A nanobody against an AsnC/Lrp ligand binding domain

The starting design was a 116-residue nanobody that lay side-on against the strands and an adjoining loop of its target, touching them with both its framework and its binding loops (CDRs). The target was the transcription regulator AsnC/Lrp ligand binding domain-containing protein from candidate division MSBL1, or possibly one domain of it. All structures and outcomes here were computed, and none was tested by experiment.

Target sequence: MAEALILINVEVGTMEKVFERIKKMEQVQRSAMITGPYDIMALAQGRDIEEISQTLMKKIRKIGGVKETTTCVEIE

Starting nanobody, numbered sequentially rather than by an antibody scheme: QLQLVESGGGLVQAGGSLRLSCTASGSVDLIGWFRQGPGKEREFVAVIDLLNGKTYYVDSVKGRFTISRDNAKNTLYLQMNSLKSEDTAVYYCAAIVASYEFFDYWGKGTRVTVSS

The two are predicted to dock like this:
Amino acid sequence: MAEALILINVEVGTMEKVFERIKKMEQVQRSAMITGPYDIMALAQGRDIEEISQTLMKKIRKIGGVKETTTCVEIE
Amino acid sequence: QLQLVESGGGLVQAGGSLRLSCTASGSVDLIGWFRQGPGKEREFVAVIDLLNGKTYYVDSVKGRFTISRDNAKNTLYLQMNSLKSEDTAVYYCAAIVASYEFFDYWGKGTRVTVSS
């Protein structure tokens, strides 16, 4: 089982649309819209690192409005 | 209103170590560190999920930085080892309280300068 923090930047005007899509993803355990250097924070869980990096992240990057993603895999 | 106070910044030589502290005035769900280097945008460094104890680090600091907490003092630490000039930045403590749906809190920052 692998866990990751995902930080997402979105295009102007797309924040709530992207957030609603992120919030509904099966792998996403918690998420929030934030006001820092990133727009959306998500805590995700998958079977392994490959599910997160290959499946979940590809789905997120395809959401209209997503500009950038940063994925940080849990240590220990 | 939640307050976050950072301390522990300073001047250190490359290869050296420094420990940053962040004291929170109340309960938080997720707390960690961001940094802003000269001429750069603020970036994620490390965070701990206080509900389950799990930690997350940006790849560039893994193995060098360790986040930890002292619950009795309501204080978060960032132990920074093997410091590089690229680690020069203002380090910000940041926190999320999940009961406040669209909300994050930020400290004022503490400066770290790594000289070569």
């Amino acid at each position: 089982m692998a866990e990751a923090l995902i930080l997402i930047n979105v295009e102007v005007g797309t924040m709530e649309k992207v957030f609603e899509r992120i919030k509904k993803m099966e792998q996403v355990q918690r998420s929030a819209m934030i006001t820092g250097p990133y727009d959306i924070m998500a805590l995700a869980q998958g079977r392994d690192i490959e599910e997160i990096s290959q499946t979940l992240m590809k789905k997120i990057r395809k959401i209209g409005g997503v500009k950038e993603t940063t994925t940080c895999v849990e240590i220990e | 209103q939640l307050q976050l106070v950072e301390s522990g910044g300073g001047l250190v030589q490359a290869g050296g170590s420094l420990r940053l502290s962040c004291t929170a005035s109340g309960s938080v769900d997720l707390i960690g560190w961001f940094r802003q280097g000269p001429g750069k945008e603020r970036e994620f460094v490390a965070v701990i999920d206080l509900l389950n104890g799990k930690t997350y680090y940006v790849d560039s600091v893994k193995g060098r930085f360790t986040i930890s907490r002292d619950n009795a003092k309501n204080t978060l630490y960032l132990q920074m080892n093997s410091l590089k000039s690229e680690d020069t930045a203002v380090y910000y403590c940041a926190a999320i309280v999940a009961s406040y749906e669209f909300f994050d809190y930020w400290g004022k920052g503490t400066r770290v300068t790594v000289s070569s």

The binder's F44 and Y56 rested on a hydrophobic patch that included target L5, L7, L43 and C72. Its F34, R42, D104 and W106 gathered around the target loop from I34 to Y38, while its D49 and K54 formed salt bridges with target R30 and E3, respectively. Each mutant was made from, and compared with, the best design so far, which we will call the working design.

1. The first mutant combined K54R in CDR2 with I96F at the base of CDR3. K54 had paired with target E3 and touched E74, and I96 had leaned on target I34. Predicted affinity increased, and both mutations were kept. R54 formed salt bridges with target E3 and E76, while F96 reached target M41 as well as I34. Broader charge pairing, fuller hydrophobic packing or both could explain the gain.

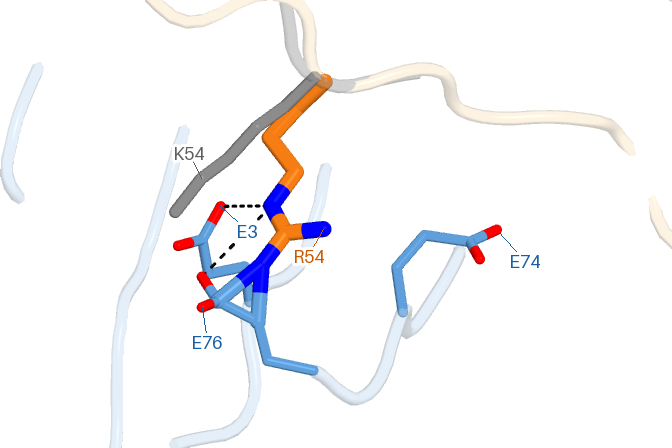
K54R is shown with the old side chain in gray, the new one in orange, and target E3, E74 and E76 in blue. Here and below, any dashes link polar atoms that lie close in one sampled model; some don't hold up in repeat predictions, and the text doesn't count them.

2. Y100N replaced a CDR3 tyrosine that only grazed target S31 and A32. The mutation was predicted to be harmless, and the working design stayed as it was. N100 found no lasting contact, and binder R54 lost its salt bridge to target E76. The ring apparently contributed little in this pose.

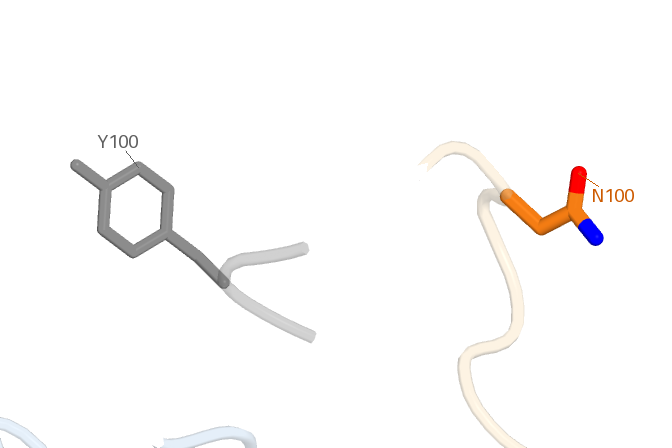
Y100N is shown with the old binder laid onto the new pose and no target residue near enough to draw.

3. F103D changed a CDR3 phenylalanine that had no stable contact with the target. By the model, this mutant was more likely to bind, and it became the working design. D103 merely brushed target M33, so the contacts do not explain the gain. Perhaps a polar residue suited the loop better than a hydrophobic ring with no partner on the target.

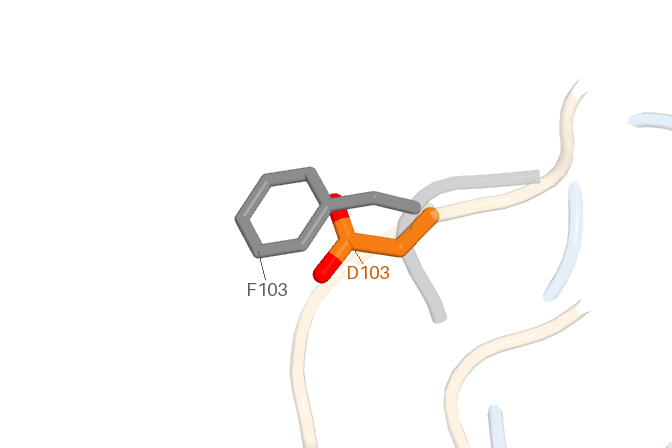
F103D is shown with no target residue close enough to draw.

4. Next, L51R in CDR2 was paired with Y100G. L51 had lain against target R30, and Y100 by now rested on F19 in a target helix. The pair was predicted to impair binding and was dropped. R51 still touched R30, bringing two positive charges together, while G100 only skimmed target F19, S31 and M33. Repulsion was a plausible cause, despite a new salt bridge from binder D29 to target R30, but this mutant alone could not separate the two mutations.

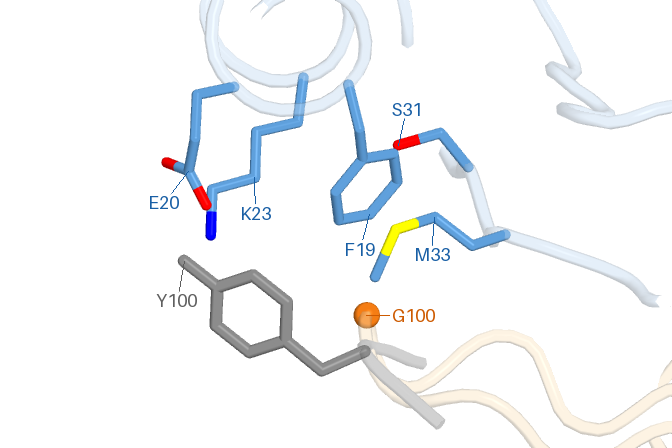
Y100G is shown beside target F19, E20, K23, S31 and M33.

5. L30F in CDR1 came with D104H in CDR3. Binder L30 had touched target L43, while D104 had sat against target I34 and T35, hydrogen bonding to the side chain and backbone of T35. Predicted affinity decreased sharply, and neither was kept. F30 moved onto target R30 and M41, H104 touched T35 without those hydrogen bonds, and binder F44 lost its backbone bond to target Y38. Lost polar anchoring and added bulk may both have mattered.

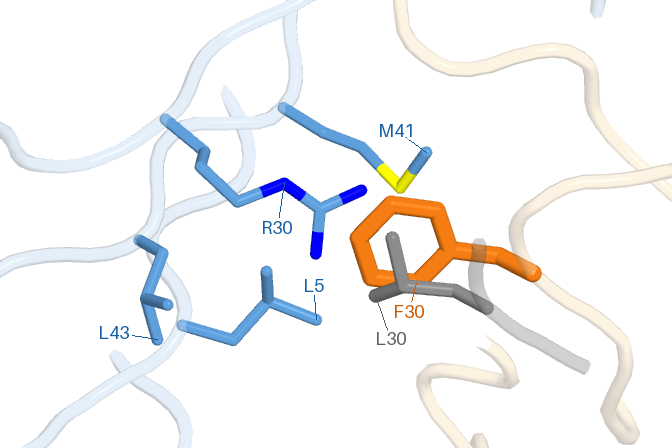
L30F is shown among target L5, R30, M41 and L43.

6. E101I made a hydrophobic residue of a CDR3 glutamate that lightly touched target M33. It was expected neither to help nor to hurt, so E101 stayed. The isoleucine did settle against M33, which suggests that extra packing at this spot was worth little.

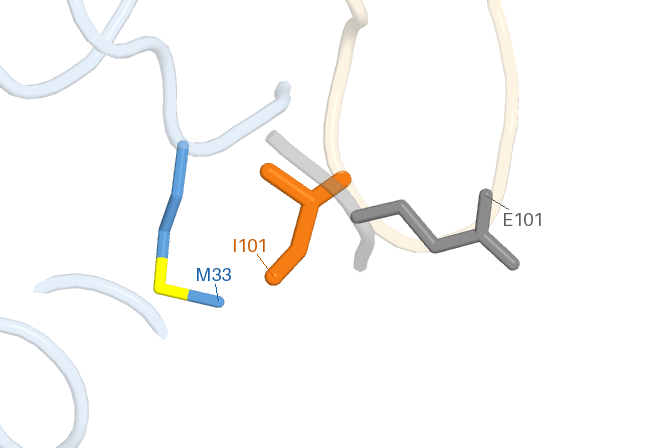
E101I is shown next to target M33.

7. L51D put a negative charge where the leucine had lain along target R30. The mutation was predicted to be harmful and was set aside. D51 scarcely reached R30 and formed no salt bridge with it. Arginine has a long, greasy stem, and leucine probably covered it in a way that the short, charged aspartate could not.

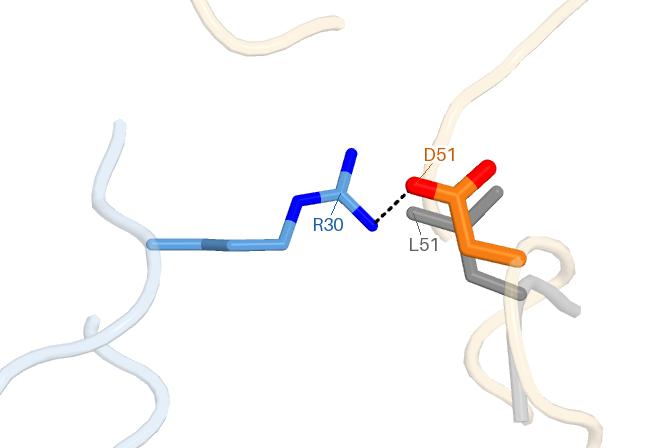
L51D is shown with target R30.

8. Y100G was then tried alone, removing the ring that rested on target F19. It was predicted to improve binding and was carried forward. G100 made a backbone-to-backbone hydrogen bond with M33 in a target strand. Glycine's flexibility may have let the loop approach that strand, as asparagine had not in an earlier design. This result also pointed to L51R as the liability in mutant 4.

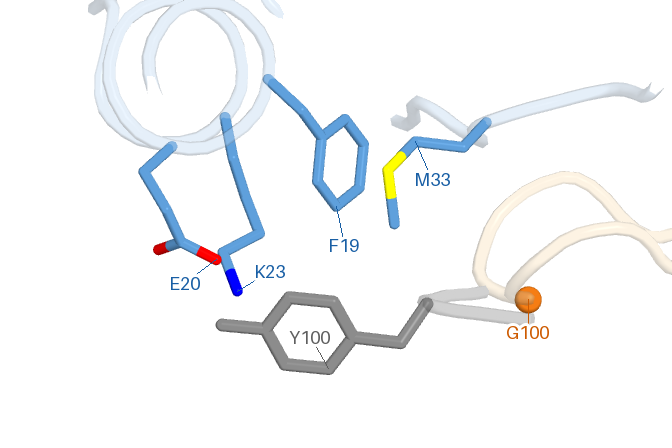
Y100G is shown with target F19, E20, K23 and M33.

9. T55R altered a CDR2 threonine whose backbone hydrogen bonded to target E74. Predicted affinity stayed about level, and the working design was unchanged. R55 made only glancing contact with E74, without a salt bridge. Elsewhere, binder L30 gained target M41 and binder E101 lost target M33. A nearby opposite charge was evidently no guarantee of a useful pair.

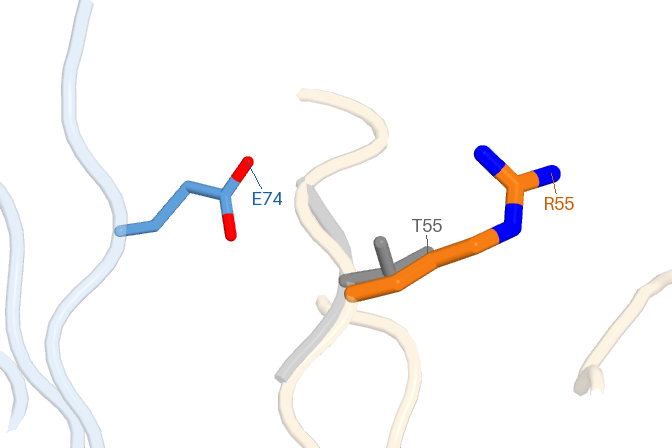
T55R is shown beside target E74.

10. A98E replaced a CDR3 alanine that touched target R30 and shared a backbone hydrogen bond with target S31. The model rated this mutant less likely to bind, and it was discarded. E98 formed a salt bridge with R30, but the backbone bond disappeared, and binder L51, E101 and F102 lost their packing against target R30, M33 and I34, respectively. The charge pair seemingly cost more in fit than it returned.

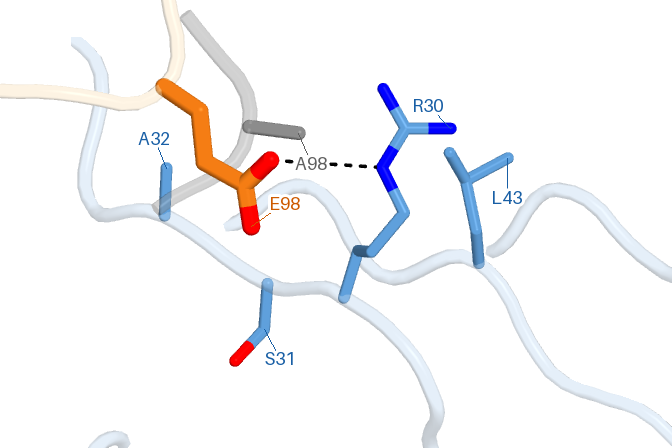
A98E is shown among target R30, S31, A32 and L43.

11. L30F returned, this time with F102Y in CDR3. Binder L30 had touched target L43, and F102 had nestled among target M15, M33, I34 and T35, with a backbone hydrogen bond to M33. The pair was expected to hurt badly and was not kept. F30 spread over target R30, M41 and L43, while Y102 held the same neighbours but lost the backbone bond. New polar links from binder D29 and Y56 to target R30 and E3 did not compensate. Two large losses now shared L30F, making bulk there suspect, although it was never tested alone.

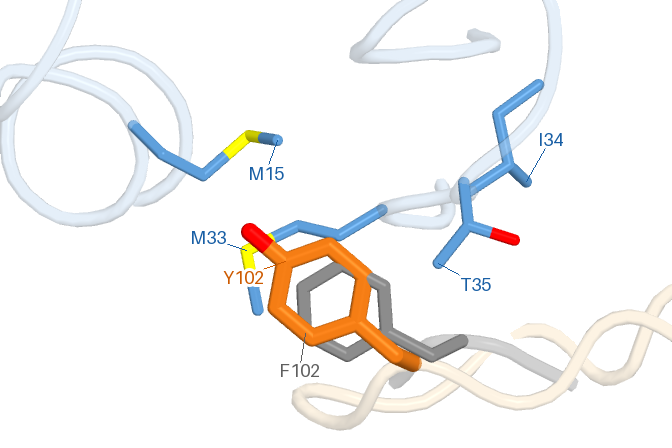
F102Y is shown with target M15, M33, I34 and T35.

12. A98M lengthened the alanine that sat against target R30 and bonded to the backbone of S31. This mutation was predicted to be helpful and joined the working design. M98 stretched across target R30, S31, A32 and M41, and binder G100 took over the backbone bond to S31. A flexible, uncharged side chain probably filled space that alanine left empty and that suited glutamate poorly.

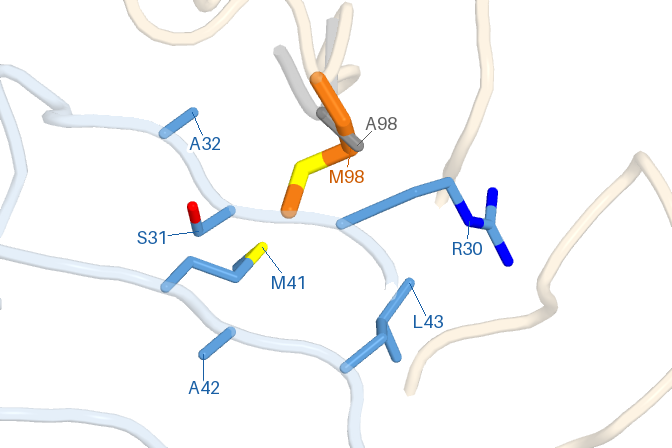
A98M is shown against target R30, S31, A32, M41, A42 and L43.

13. M98R and D104V were made together. M98 had covered target R30 through A32 and M41, and D104 had touched target I34 and hydrogen bonded to T35. They were predicted to impair binding severely, and both were dropped. R98 had no settled contact, perhaps because target R30 repelled it, and V104 retained only I34. Binder G100 also lost its bond to target S31, and binder F102 and Y56 lost target M15 and C72, respectively.

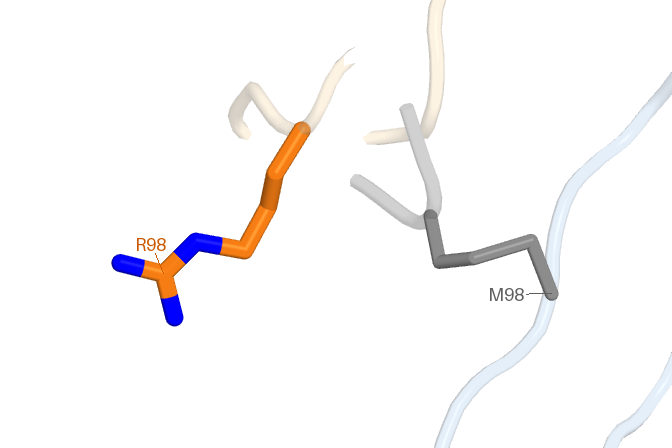
M98R is shown with the old binder laid onto the new pose and no target residue within drawing distance.

14. D104V by itself removed the carboxylate that hydrogen bonded to target T35. Predicted affinity decreased, though less than for the preceding pair, and D104 stayed. V104 touched target I34 but lost T35, and the bond between binder G100 and target S31 went too. Valine's side chain cannot hydrogen bond, which likely explains the loss. The comparison implied that M98R had added harm of its own.

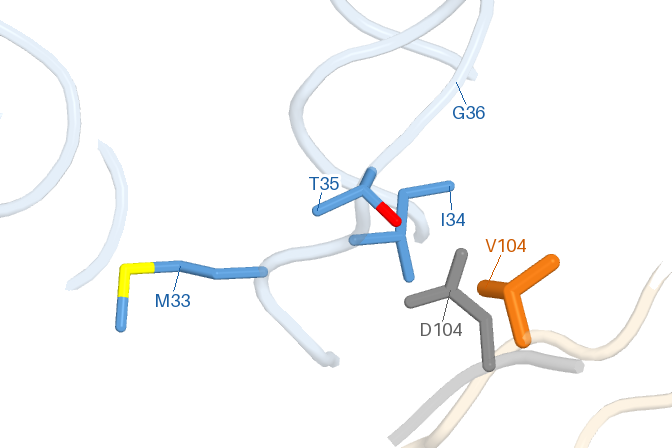
D104V is shown beside target M33, I34, T35 and G36.

15. M98R was also combined with F102N. The methionine had spanned target R30 through A32 and M41, and the phenylalanine had lain among target M15 and M33 through T35. This mutant was far less likely to bind, by the model, and was rejected. R98 again found no stable partner, and N102 only grazed target M33. Stripping two hydrophobic contacts from CDR3 was the probable cause, with the share of each unresolved.

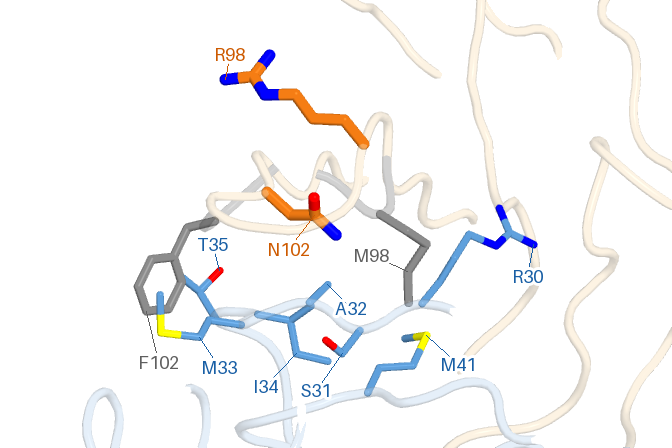
F102N and M98R are shown with target R30 through T35 and M41.

16. E101L exchanged a glutamate that now brushed target A32 and M33. The change was predicted to be harmless but no help, and it was not adopted. L101 hardly touched M33. Binder G100 switched its backbone bond from target S31 to M33, and binder F102 bonded to M33 too. As with isoleucine, a hydrophobic side chain here seemed to offer no advantage.

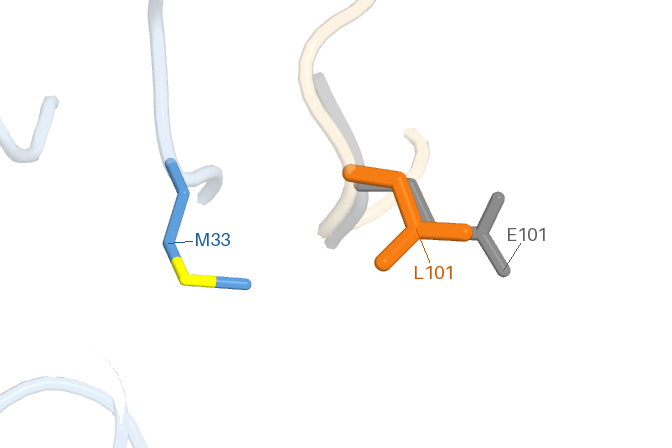
E101L is shown near target M33.

17. D103Q removed the charge from a residue in faint contact with target M33. Predicted affinity was about the same, so the working design kept D103. Q103 touched M33 just as lightly. The earlier gain at this position may therefore have come from trading phenylalanine for something polar, rather than from negative charge.

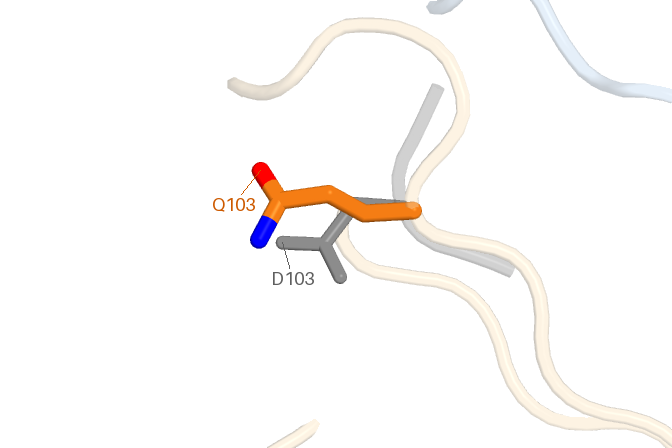
D103Q is shown with no target residue near enough to draw.

18. T55I replaced a threonine that by now only skimmed target E74. It was expected to make little difference to binding, and T55 was retained. I55 likewise skimmed E74. With threonine, arginine and isoleucine faring alike, this side chain appeared to matter little.

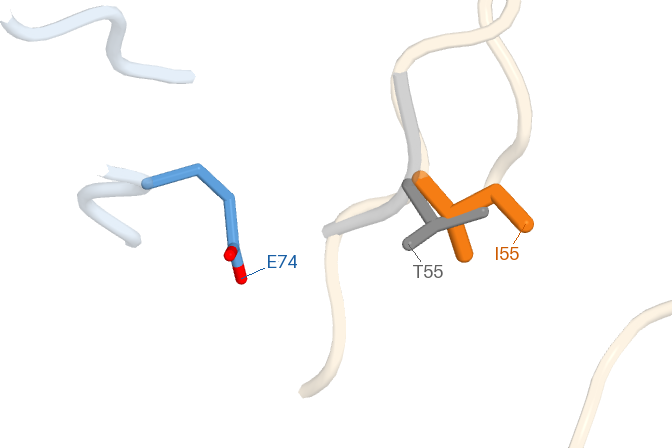
T55I is shown next to target E74.

The best design overall was mutant 12, which carried K54R, I96F, A98M, Y100G and F103D. By the model, it was far more likely to bind than the starting design, and its interface was predicted with confidence.

Final sequence: QLQLVESGGGLVQAGGSLRLSCTASGSVDLIGWFRQGPGKEREFVAVIDLLNGRTYYVDSVKGRFTISRDNAKNTLYLQMNSLKSEDTAVYYCAAFVMSGEFDDYWGKGTRVTVSS

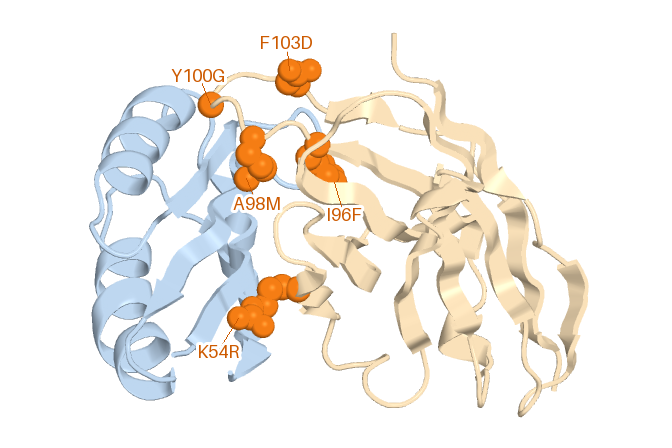
The whole final complex is shown with the target in pale blue, the binder in pale orange and the side chains that differ from the start as orange spheres.

So what did this target want from a binder? The predictions favored hydrophobic cover over its strands and neighbouring loop. Binder F44 and Y56 lay on the strands, and F34 and W106 met the loop around target P37, although none of these was varied. CDR3 added methionine at 98 and phenylalanine at 96 and 102, with glycine at 100 allowing backbone pairing. The favored polar anchors were aspartate at 104 for target T35 and arginine at 54 for target E3 and E76, though R54 and F96 were only tested together. Target R30 was met by a salt bridge from binder D49 and by uncharged packing from positions 51 and 98.

The predictions argued against adding charge at binder positions 51 or 98, and against giving up the hydrogen bonds of D104. Less certainly, because the evidence came from paired mutations, they also disfavored enlarging binder L30 or replacing F102. Position 103 was better polar than aromatic, while positions 55 and 101 tolerated the changes tried without gaining from them.